# Nanobody edits against a Verrucomicrobiae VOC family protein

The target was a VOC family protein from Verrucomicrobiae, or possibly one domain of it.

Target sequence: MSPRPNLTVLRCTDIDVSAAFYRLLGLEFENHRHGTGPDHYAASDRTWTFELYPASAKFPVSQSTRIGFAVDSCDEIAERLQAAGFSLDADPADSPWGRRAVAIDPDGHRVELSSVIST

Starting nanobody, numbered sequentially along the chain: EVQLVESGGGLVQAGGSLRLSCAASGSGVSSSIMGWYRQAPGKQRVVVASITHSGRTYYSNSVKGRFTISRDNAKNTVYLQMNSLKPEDTAVYYCWLFFYTGEEYWGQGTQVTVSS

Predicted complex (target, then binder):
Amino acid sequence: MSPRPNLTVLRCTDIDVSAAFYRLLGLEFENHRHGTGPDHYAASDRTWTFELYPASAKFPVSQSTRIGFAVDSCDEIAERLQAAGFSLDADPADSPWGRRAVAIDPDGHRVELSSVIST
Amino acid sequence: EVQLVESGGGLVQAGGSLRLSCAASGSGVSSSIMGWYRQAPGKQRVVVASITHSGRTYYSNSVKGRFTISRDNAKNTVYLQMNSLKPEDTAVYYCWLFFYTGEEYWGQGTQVTVSS
Repeated sequence: MSPRPNLTVLRCTDIDVSAAFYRLLGLEFENHRHGTGPDHYAASDRTWTFELYPASAKFPVSQSTRIGFAVDSCDEIAERLQAAGFSLDADPADSPWGRRAVAIDPDGHRVELSSVIST
Repeated sequence: EVQLVESGGGLVQAGGSLRLSCAASGSGVSSSIMGWYRQAPGKQRVVVASITHSGRTYYSNSVKGRFTISRDNAKNTVYLQMNSLKPEDTAVYYCWLFFYTGEEYWGQGTQVTVSS
């Protein structure tokens, strides 16, 4: 049996601002707390969990992180993000791997958005 | 509770101008992003323009150079000056307010109709 990715955790300067960003991609978060640990947001489906935890001196914001999401329309999501004051690293464009854009989340994480090229 | 009150829609001939207004009231509205979306018949609601509390603007490519968004922070009111209107601009225009906590608020919508 091959392993499959099933958890991603990002460390965030402000989890509320990060949740706002990822909600615009279409994620639905629940606010969680495990024991005495910090409040965090979690979005999940049957096969994976995506979590936003507060950064700290022990667990700082990661450098050079890139995460990807397959979405219905990266063009529409890129416009929503820009209207809400977030930045793109790459505008939507066709590529050998589909229609692709790269957004910058509130902490500088590169967020790759991909959708099907319209024919 | 946030409330958005839109005005300024109507019927205009192609090449004409209209100015939309949206007044926001409620807790925290002074630090929000405000803007306009539009929905043409049978289409999805799409972004037109936005402006932050500090005056930074975004325009969709379809309206750049023709539409101007501005904001009066003392009145928590956003304006959309729409010049050189085209039949393709015909839509219901919705005022939009966004908090970075993820909450969005929408106005009731105002009809803009551009006749050829």

All structures and binding outcomes here were predicted by computer, and none was measured.

## CDR3 and CDR1 against the target helices

With T101L, the binder's predicted hold on the target loosened sharply. In the starting design, T101 in CDR3 only grazed target D16, A20 and R23, and the mutant could not be placed reliably on the target. A greasy leucine may have been a poor partner for that charged neighbourhood.

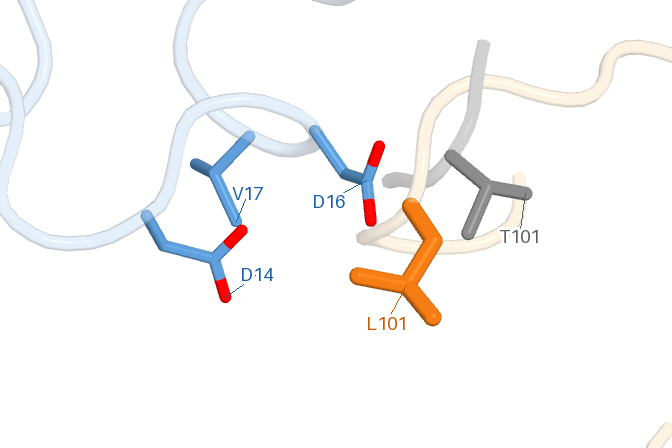
T101L near target D14, D16 and V17, with the old side chain in gray, the new one in orange and target residues in blue. The close-ups each come from a single predicted structure, whose polar contacts are dashed; the discussion ignores those that don't recur across predictions.

Under F98L, computed affinity went far down. F98, also in CDR3, had rested against target L24 and A84, a hydrophobic patch spanning two helices. The mutant had no dependable binding mode. Leucine is also nonpolar, so the position probably needed a particular reach or shape as well.

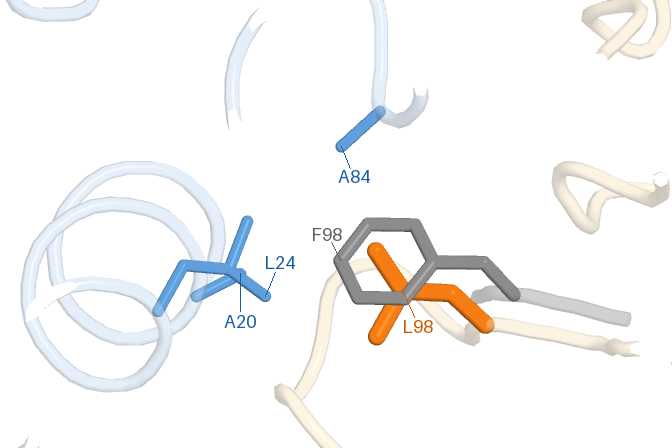
F98L beside target A20, L24 and A84.

The I33L/F98Y pair severely compromised predicted affinity. I33 in CDR1 had shared target A84 with the binder's F98, and no convincing complex emerged once both changed. Tyrosine's hydroxyl can be costly to bury, and leucine branches differently from isoleucine, so either edit could have spoiled the fit.

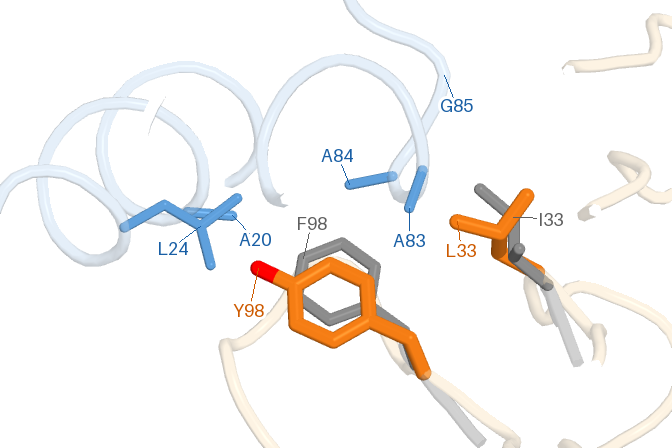
I33L/F98Y with target L24, A83 and A84.

## CDR2 and its neighbours around target A83 and A84

With S50R, the modelled association seemed to deteriorate badly. S50 in CDR2 had sat against target A83 and hydrogen-bonded to its backbone. The mutant's position on the target was uncertain, but a long, charged arginine plausibly had no room where serine had approached so closely.

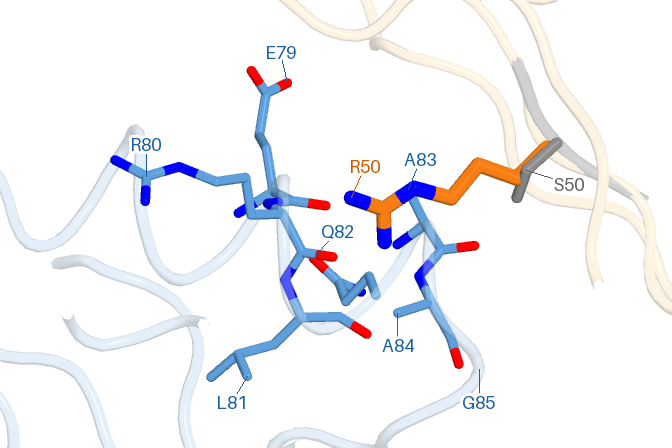
S50R laid onto the earlier design's pose, near target E79 through G85.

Under I33L/F98W, predicted binding was far worse, and the starting design remained the current lead. No reliable arrangement replaced the original packing on target L24 and A84. Tryptophan may have been too bulky, though the accompanying I33L prevented a clean reading.

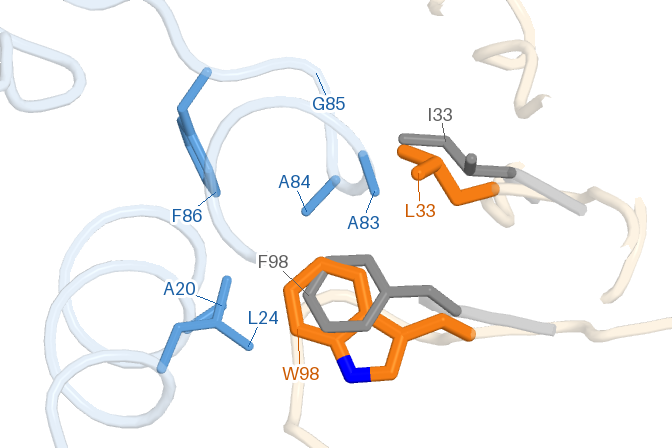
I33L/F98W among target L24, A84 and F86.

With I33V, the binder's predicted hold tightened, and this mutant became the current lead. Valine kept the contact with target A84 despite being a carbon shorter, while Y58 in the binder's CDR2 gained a hydrogen bond to target E79. The smaller side chain may have let the binder settle more comfortably along that helix.

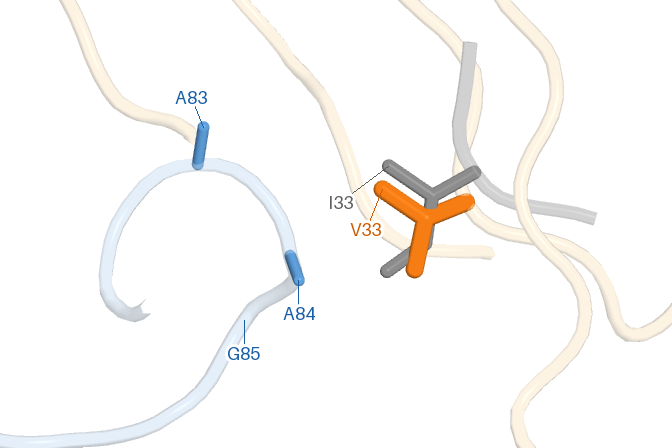
I33V next to target A83, A84 and G85.

## The loops across both target helices

Under Y58S/G102Q, computed affinity fell steeply, leaving no trustworthy model of the complex. Binder Y58 had lain against target E79, Q82 and A83 and hydrogen-bonded to E79, while G102 in CDR3 brushed target A20. Serine could hardly cover the ring's surface, and glutamine added bulk where there had been no side chain, so both edits were suspects.

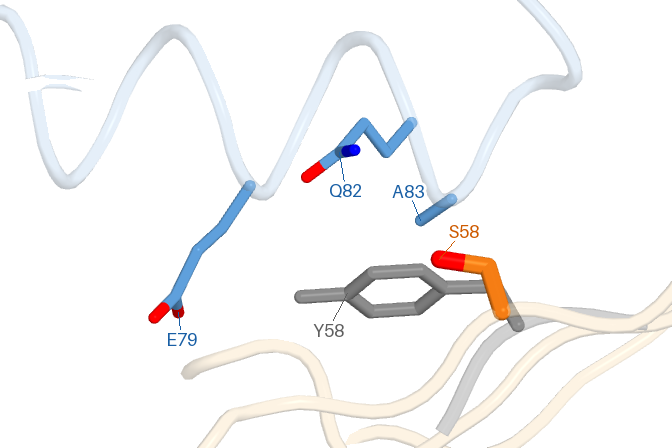
Y58S facing target E79, Q82 and A83.

The V33I/F98I edits greatly weakened predicted affinity. Binder V33 had contacted target A84, and F98 both L24 and A84, but the mutant found no clear placement. Restoring I33 undid the earlier beneficial edit, and an isoleucine at 98, branched close to the backbone, may have fallen short of the patch that phenylalanine reached.

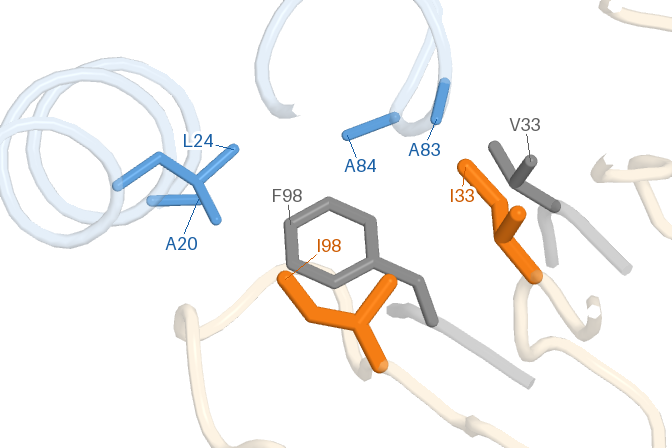
V33I/F98I with target L24, A83 and A84.

With V33T/T101Q, the modelled association seemed to improve, and both edits were carried into the current lead. T33 only skimmed target A83 and A84, where valine had packed against A84. T101 had made a backbone hydrogen bond to target R23; Q101 hydrogen-bonded to target D14 and lay against D16 and V17. Elsewhere, binder F98 added contacts with target A20 and F86, while binder Y100 lost a hydrogen bond to the backbone of target A84. Glutamine's long, neutral amide plausibly suited this acidic edge better than leucine had, but neither edit was tested alone.

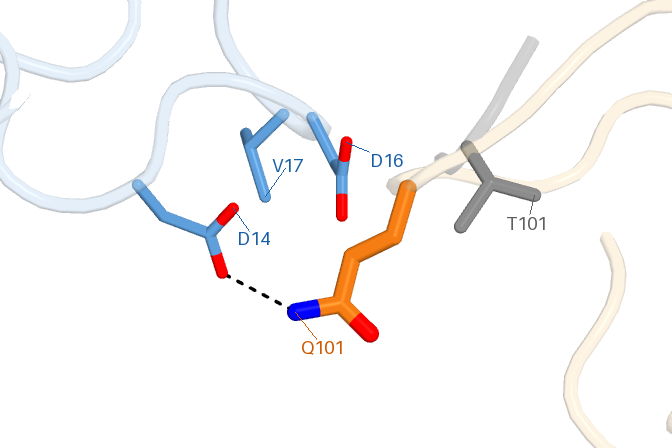
T101Q beside target D14, D16 and V17.

## CDR3 around target A20 and R23

Under G102N/E103I, predicted binding was much worse, with no settled orientation on the target. In the current lead, G102 made a backbone hydrogen bond to target R23, and E103 lightly touched the same arginine. Asparagine may have disturbed the loop's shape, while isoleucine removed a negative charge near a positive one.

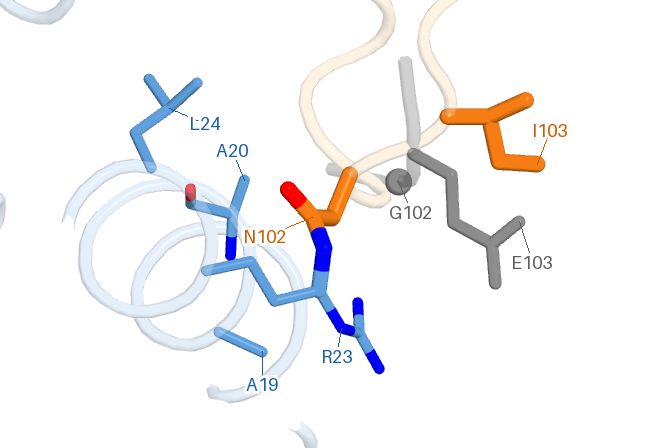
G102N/E103I near target A19, A20 and R23.

With F98P/G102H, the computed hold loosened greatly, and the binder shifted on the target. F98 had touched target A20, L24, A84 and F86, whereas proline kept only A84. H102 retained the backbone hydrogen bond to target R23 and met D16, and binder F99 picked up target A20. However, binder Y100 lost target V17 and F86, and Q101 lost its bond to target D14. The new contacts apparently could not make up for the lost ones.

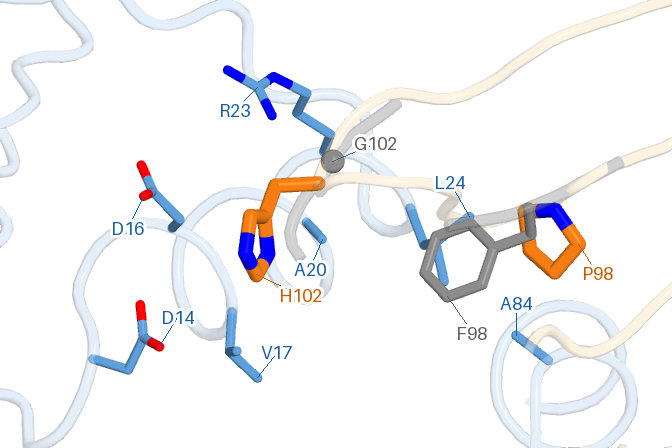
F98P/G102H with target D16, R23, L24 and A84.

Under F98M/F99S, predicted affinity went up, making this mutant the current lead. M98 kept target L24 and A84 but gave up A20 and F86. F99 had only brushed target A20, and S99 made no lasting contact. Binder Y100 gained a hydrogen bond to target D14 and packing against D14 and D16, while losing F86. Binder Q101 lost its bond to target D14, and W96 its contact with target A83. Flexible, unbranched methionine may have spanned the hydrophobic patch while letting the loop adjust, though removing the little-used ring at 99 could equally have helped.

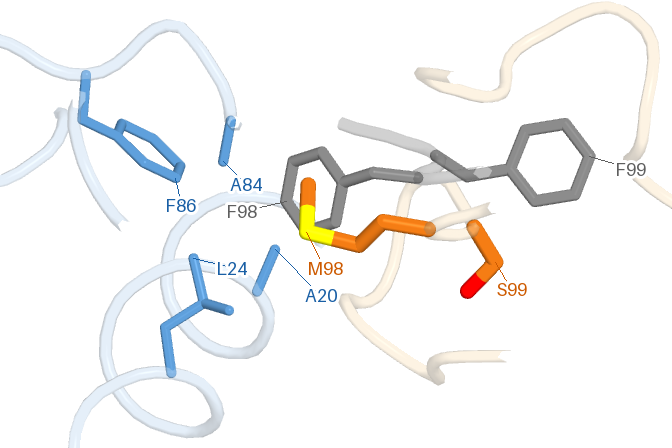
F98M/F99S near target A20, L24, A84 and F86.

## Polar contacts in CDR2 and CDR3

The S50R/Q101I combination heavily compromised predicted affinity and gave no credible complex. Binder S50 had hydrogen-bonded to the backbone of target A83. Q101 had packed against target D16, with a backbone-to-backbone hydrogen bond to A20 and a backbone hydrogen bond to R23. S50R had already been very damaging alone, so this mutant said little about isoleucine at 101.

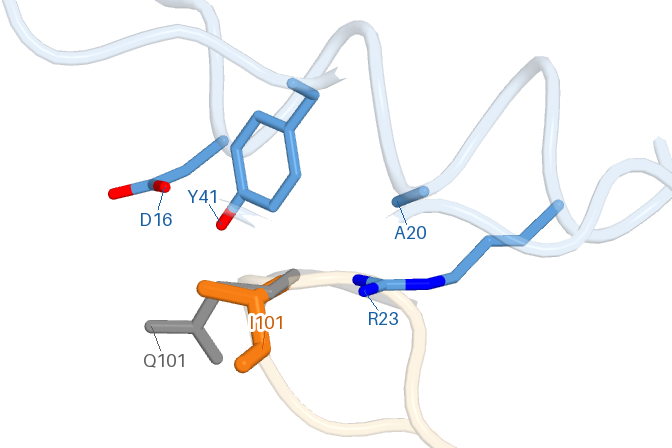
Q101I laid onto the earlier design's pose, with target D16, A20, R23 and Y41.

With Y100I, the modelled association seemed to deteriorate. Tyrosine had hydrogen-bonded to target D14 and covered D14, D16 and V17, while isoleucine reached only V17. This single edit suggested that hydrophobic contact was just part of the job, and that the ring's reach and hydroxyl helped engage the aspartates.

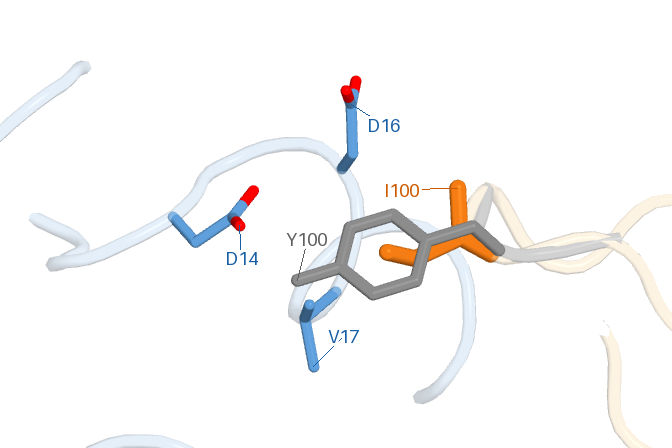
Y100I against target D14, D16 and V17.

Under G102S, predicted binding was far worse, and the binder could no longer be positioned with confidence. G102 had made only glancing contact with target A20 and R23, too little to explain such a loss. Since even serine was costly, the loop may have needed glycine's backbone freedom or its lack of a side chain.

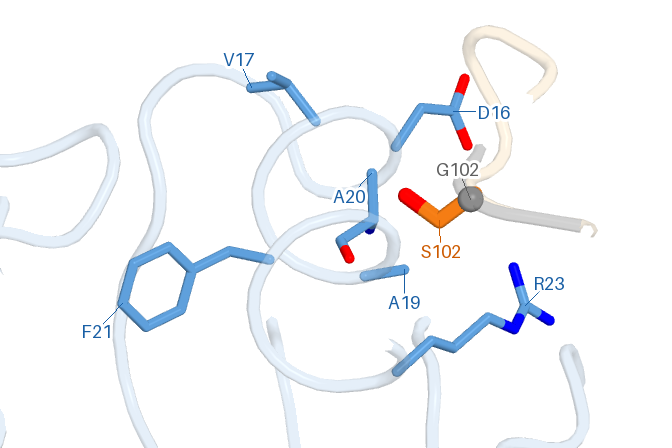
G102S laid onto the earlier design's pose, near target A19, A20 and R23.

With G102N/E103D, the predicted hold slackened drastically. The light contacts of binder G102 with target A20 and R23, and of E103 with R23, gave way to an ill-defined complex. Aspartate preserved the charge at 103, so losing glycine was the likelier cause, although a cost from the shorter acid could not be excluded.

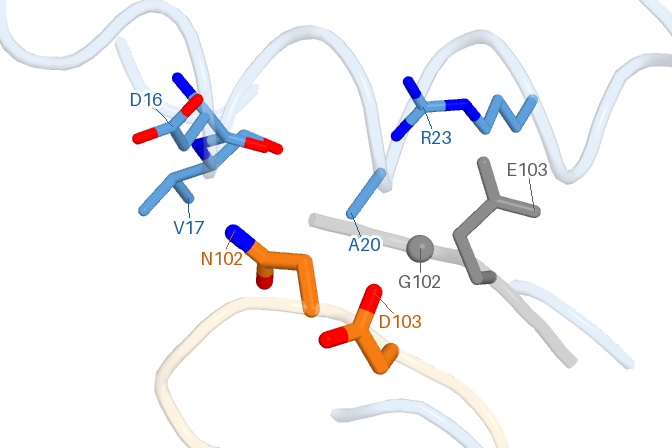
G102N/E103D beside target D16, A20 and R23.

Under Y58H/G102P, computed affinity dropped a long way. H58 still lay against target E79, Q82 and A83 but lacked tyrosine's hydrogen bond to E79. P102 pressed on target R23, which glycine had only grazed. Binder T33, W96 and Y100 gained packing on target A84, A83 and A20, respectively, yet M98 lost target L24, and Y100 lost both its hydrogen bond and its packing with target D14. Proline may have reshaped CDR3, but its effect could not be separated from histidine's.

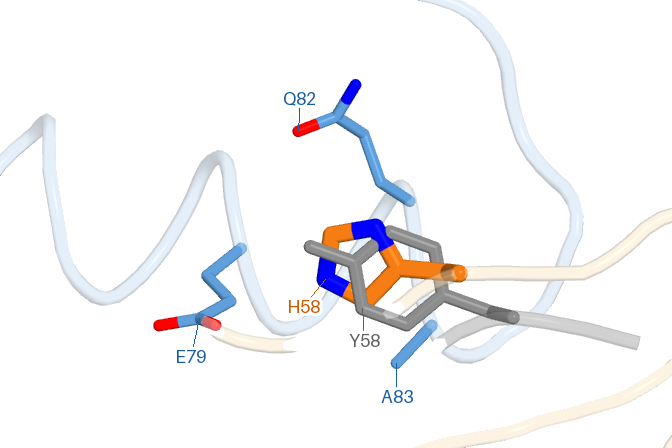
Y58H alongside target E79, Q82 and A83.

## The interface as a whole

The best design was the lead produced by F98M/F99S, carrying I33T/F98M/F99S/T101Q relative to the start. Its predicted binding was far better than the starting design's, and its interface was modelled with confidence.

Final sequence: EVQLVESGGGLVQAGGSLRLSCAASGSGVSSSTMGWYRQAPGKQRVVVASITHSGRTYYSNSVKGRFTISRDNAKNTVYLQMNSLKPEDTAVYYCWLMSYQGEEYWGQGTQVTVSS

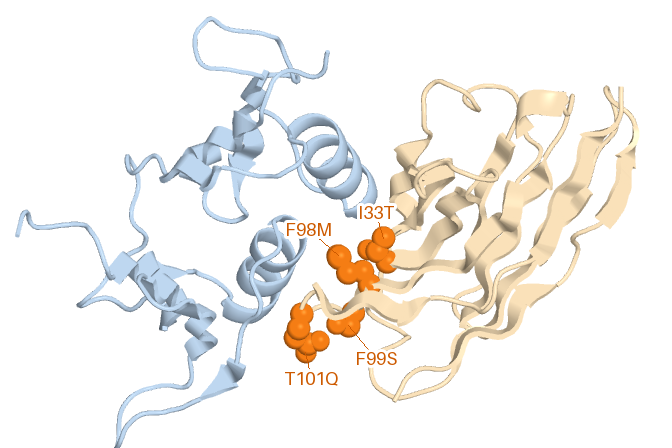
The final complex, with the target in pale blue, the binder in pale orange and side chains that differ from the start as orange spheres.

Along the target helix bearing E79 to A84, the predictions favored close packing supported by polar contacts. Binder S50 supplied a small hydrogen-bonding side chain at the backbone of target A83, and Y58 a ring with a hydroxyl for target E79. At binder position 33, valine was favored over isoleucine, and threonine worked alongside Q101. Several unedited binder residues also took part: framework V47 packed against target E79 and A83, W96 met target A84, R56 hydrogen-bonded to the backbone of target G85, and E104 formed a salt bridge with target R80.

In CDR3, the predictions favored a hydrophobic residue at 98 able to span target L24 and A84, either phenylalanine or, paired with S99, methionine. They also favored tyrosine at 100 and, in the company of T33, glutamine at 101, both facing the target's acidic D14 and D16 region, followed by glycine at 102. The clearest things to avoid were arginine at 50, leucine at 98 or 101, isoleucine at 100 and serine at 102. Every other replacement of G102 also fared badly in the predictions, though always with a second edit, so keeping that glycine was the safest choice.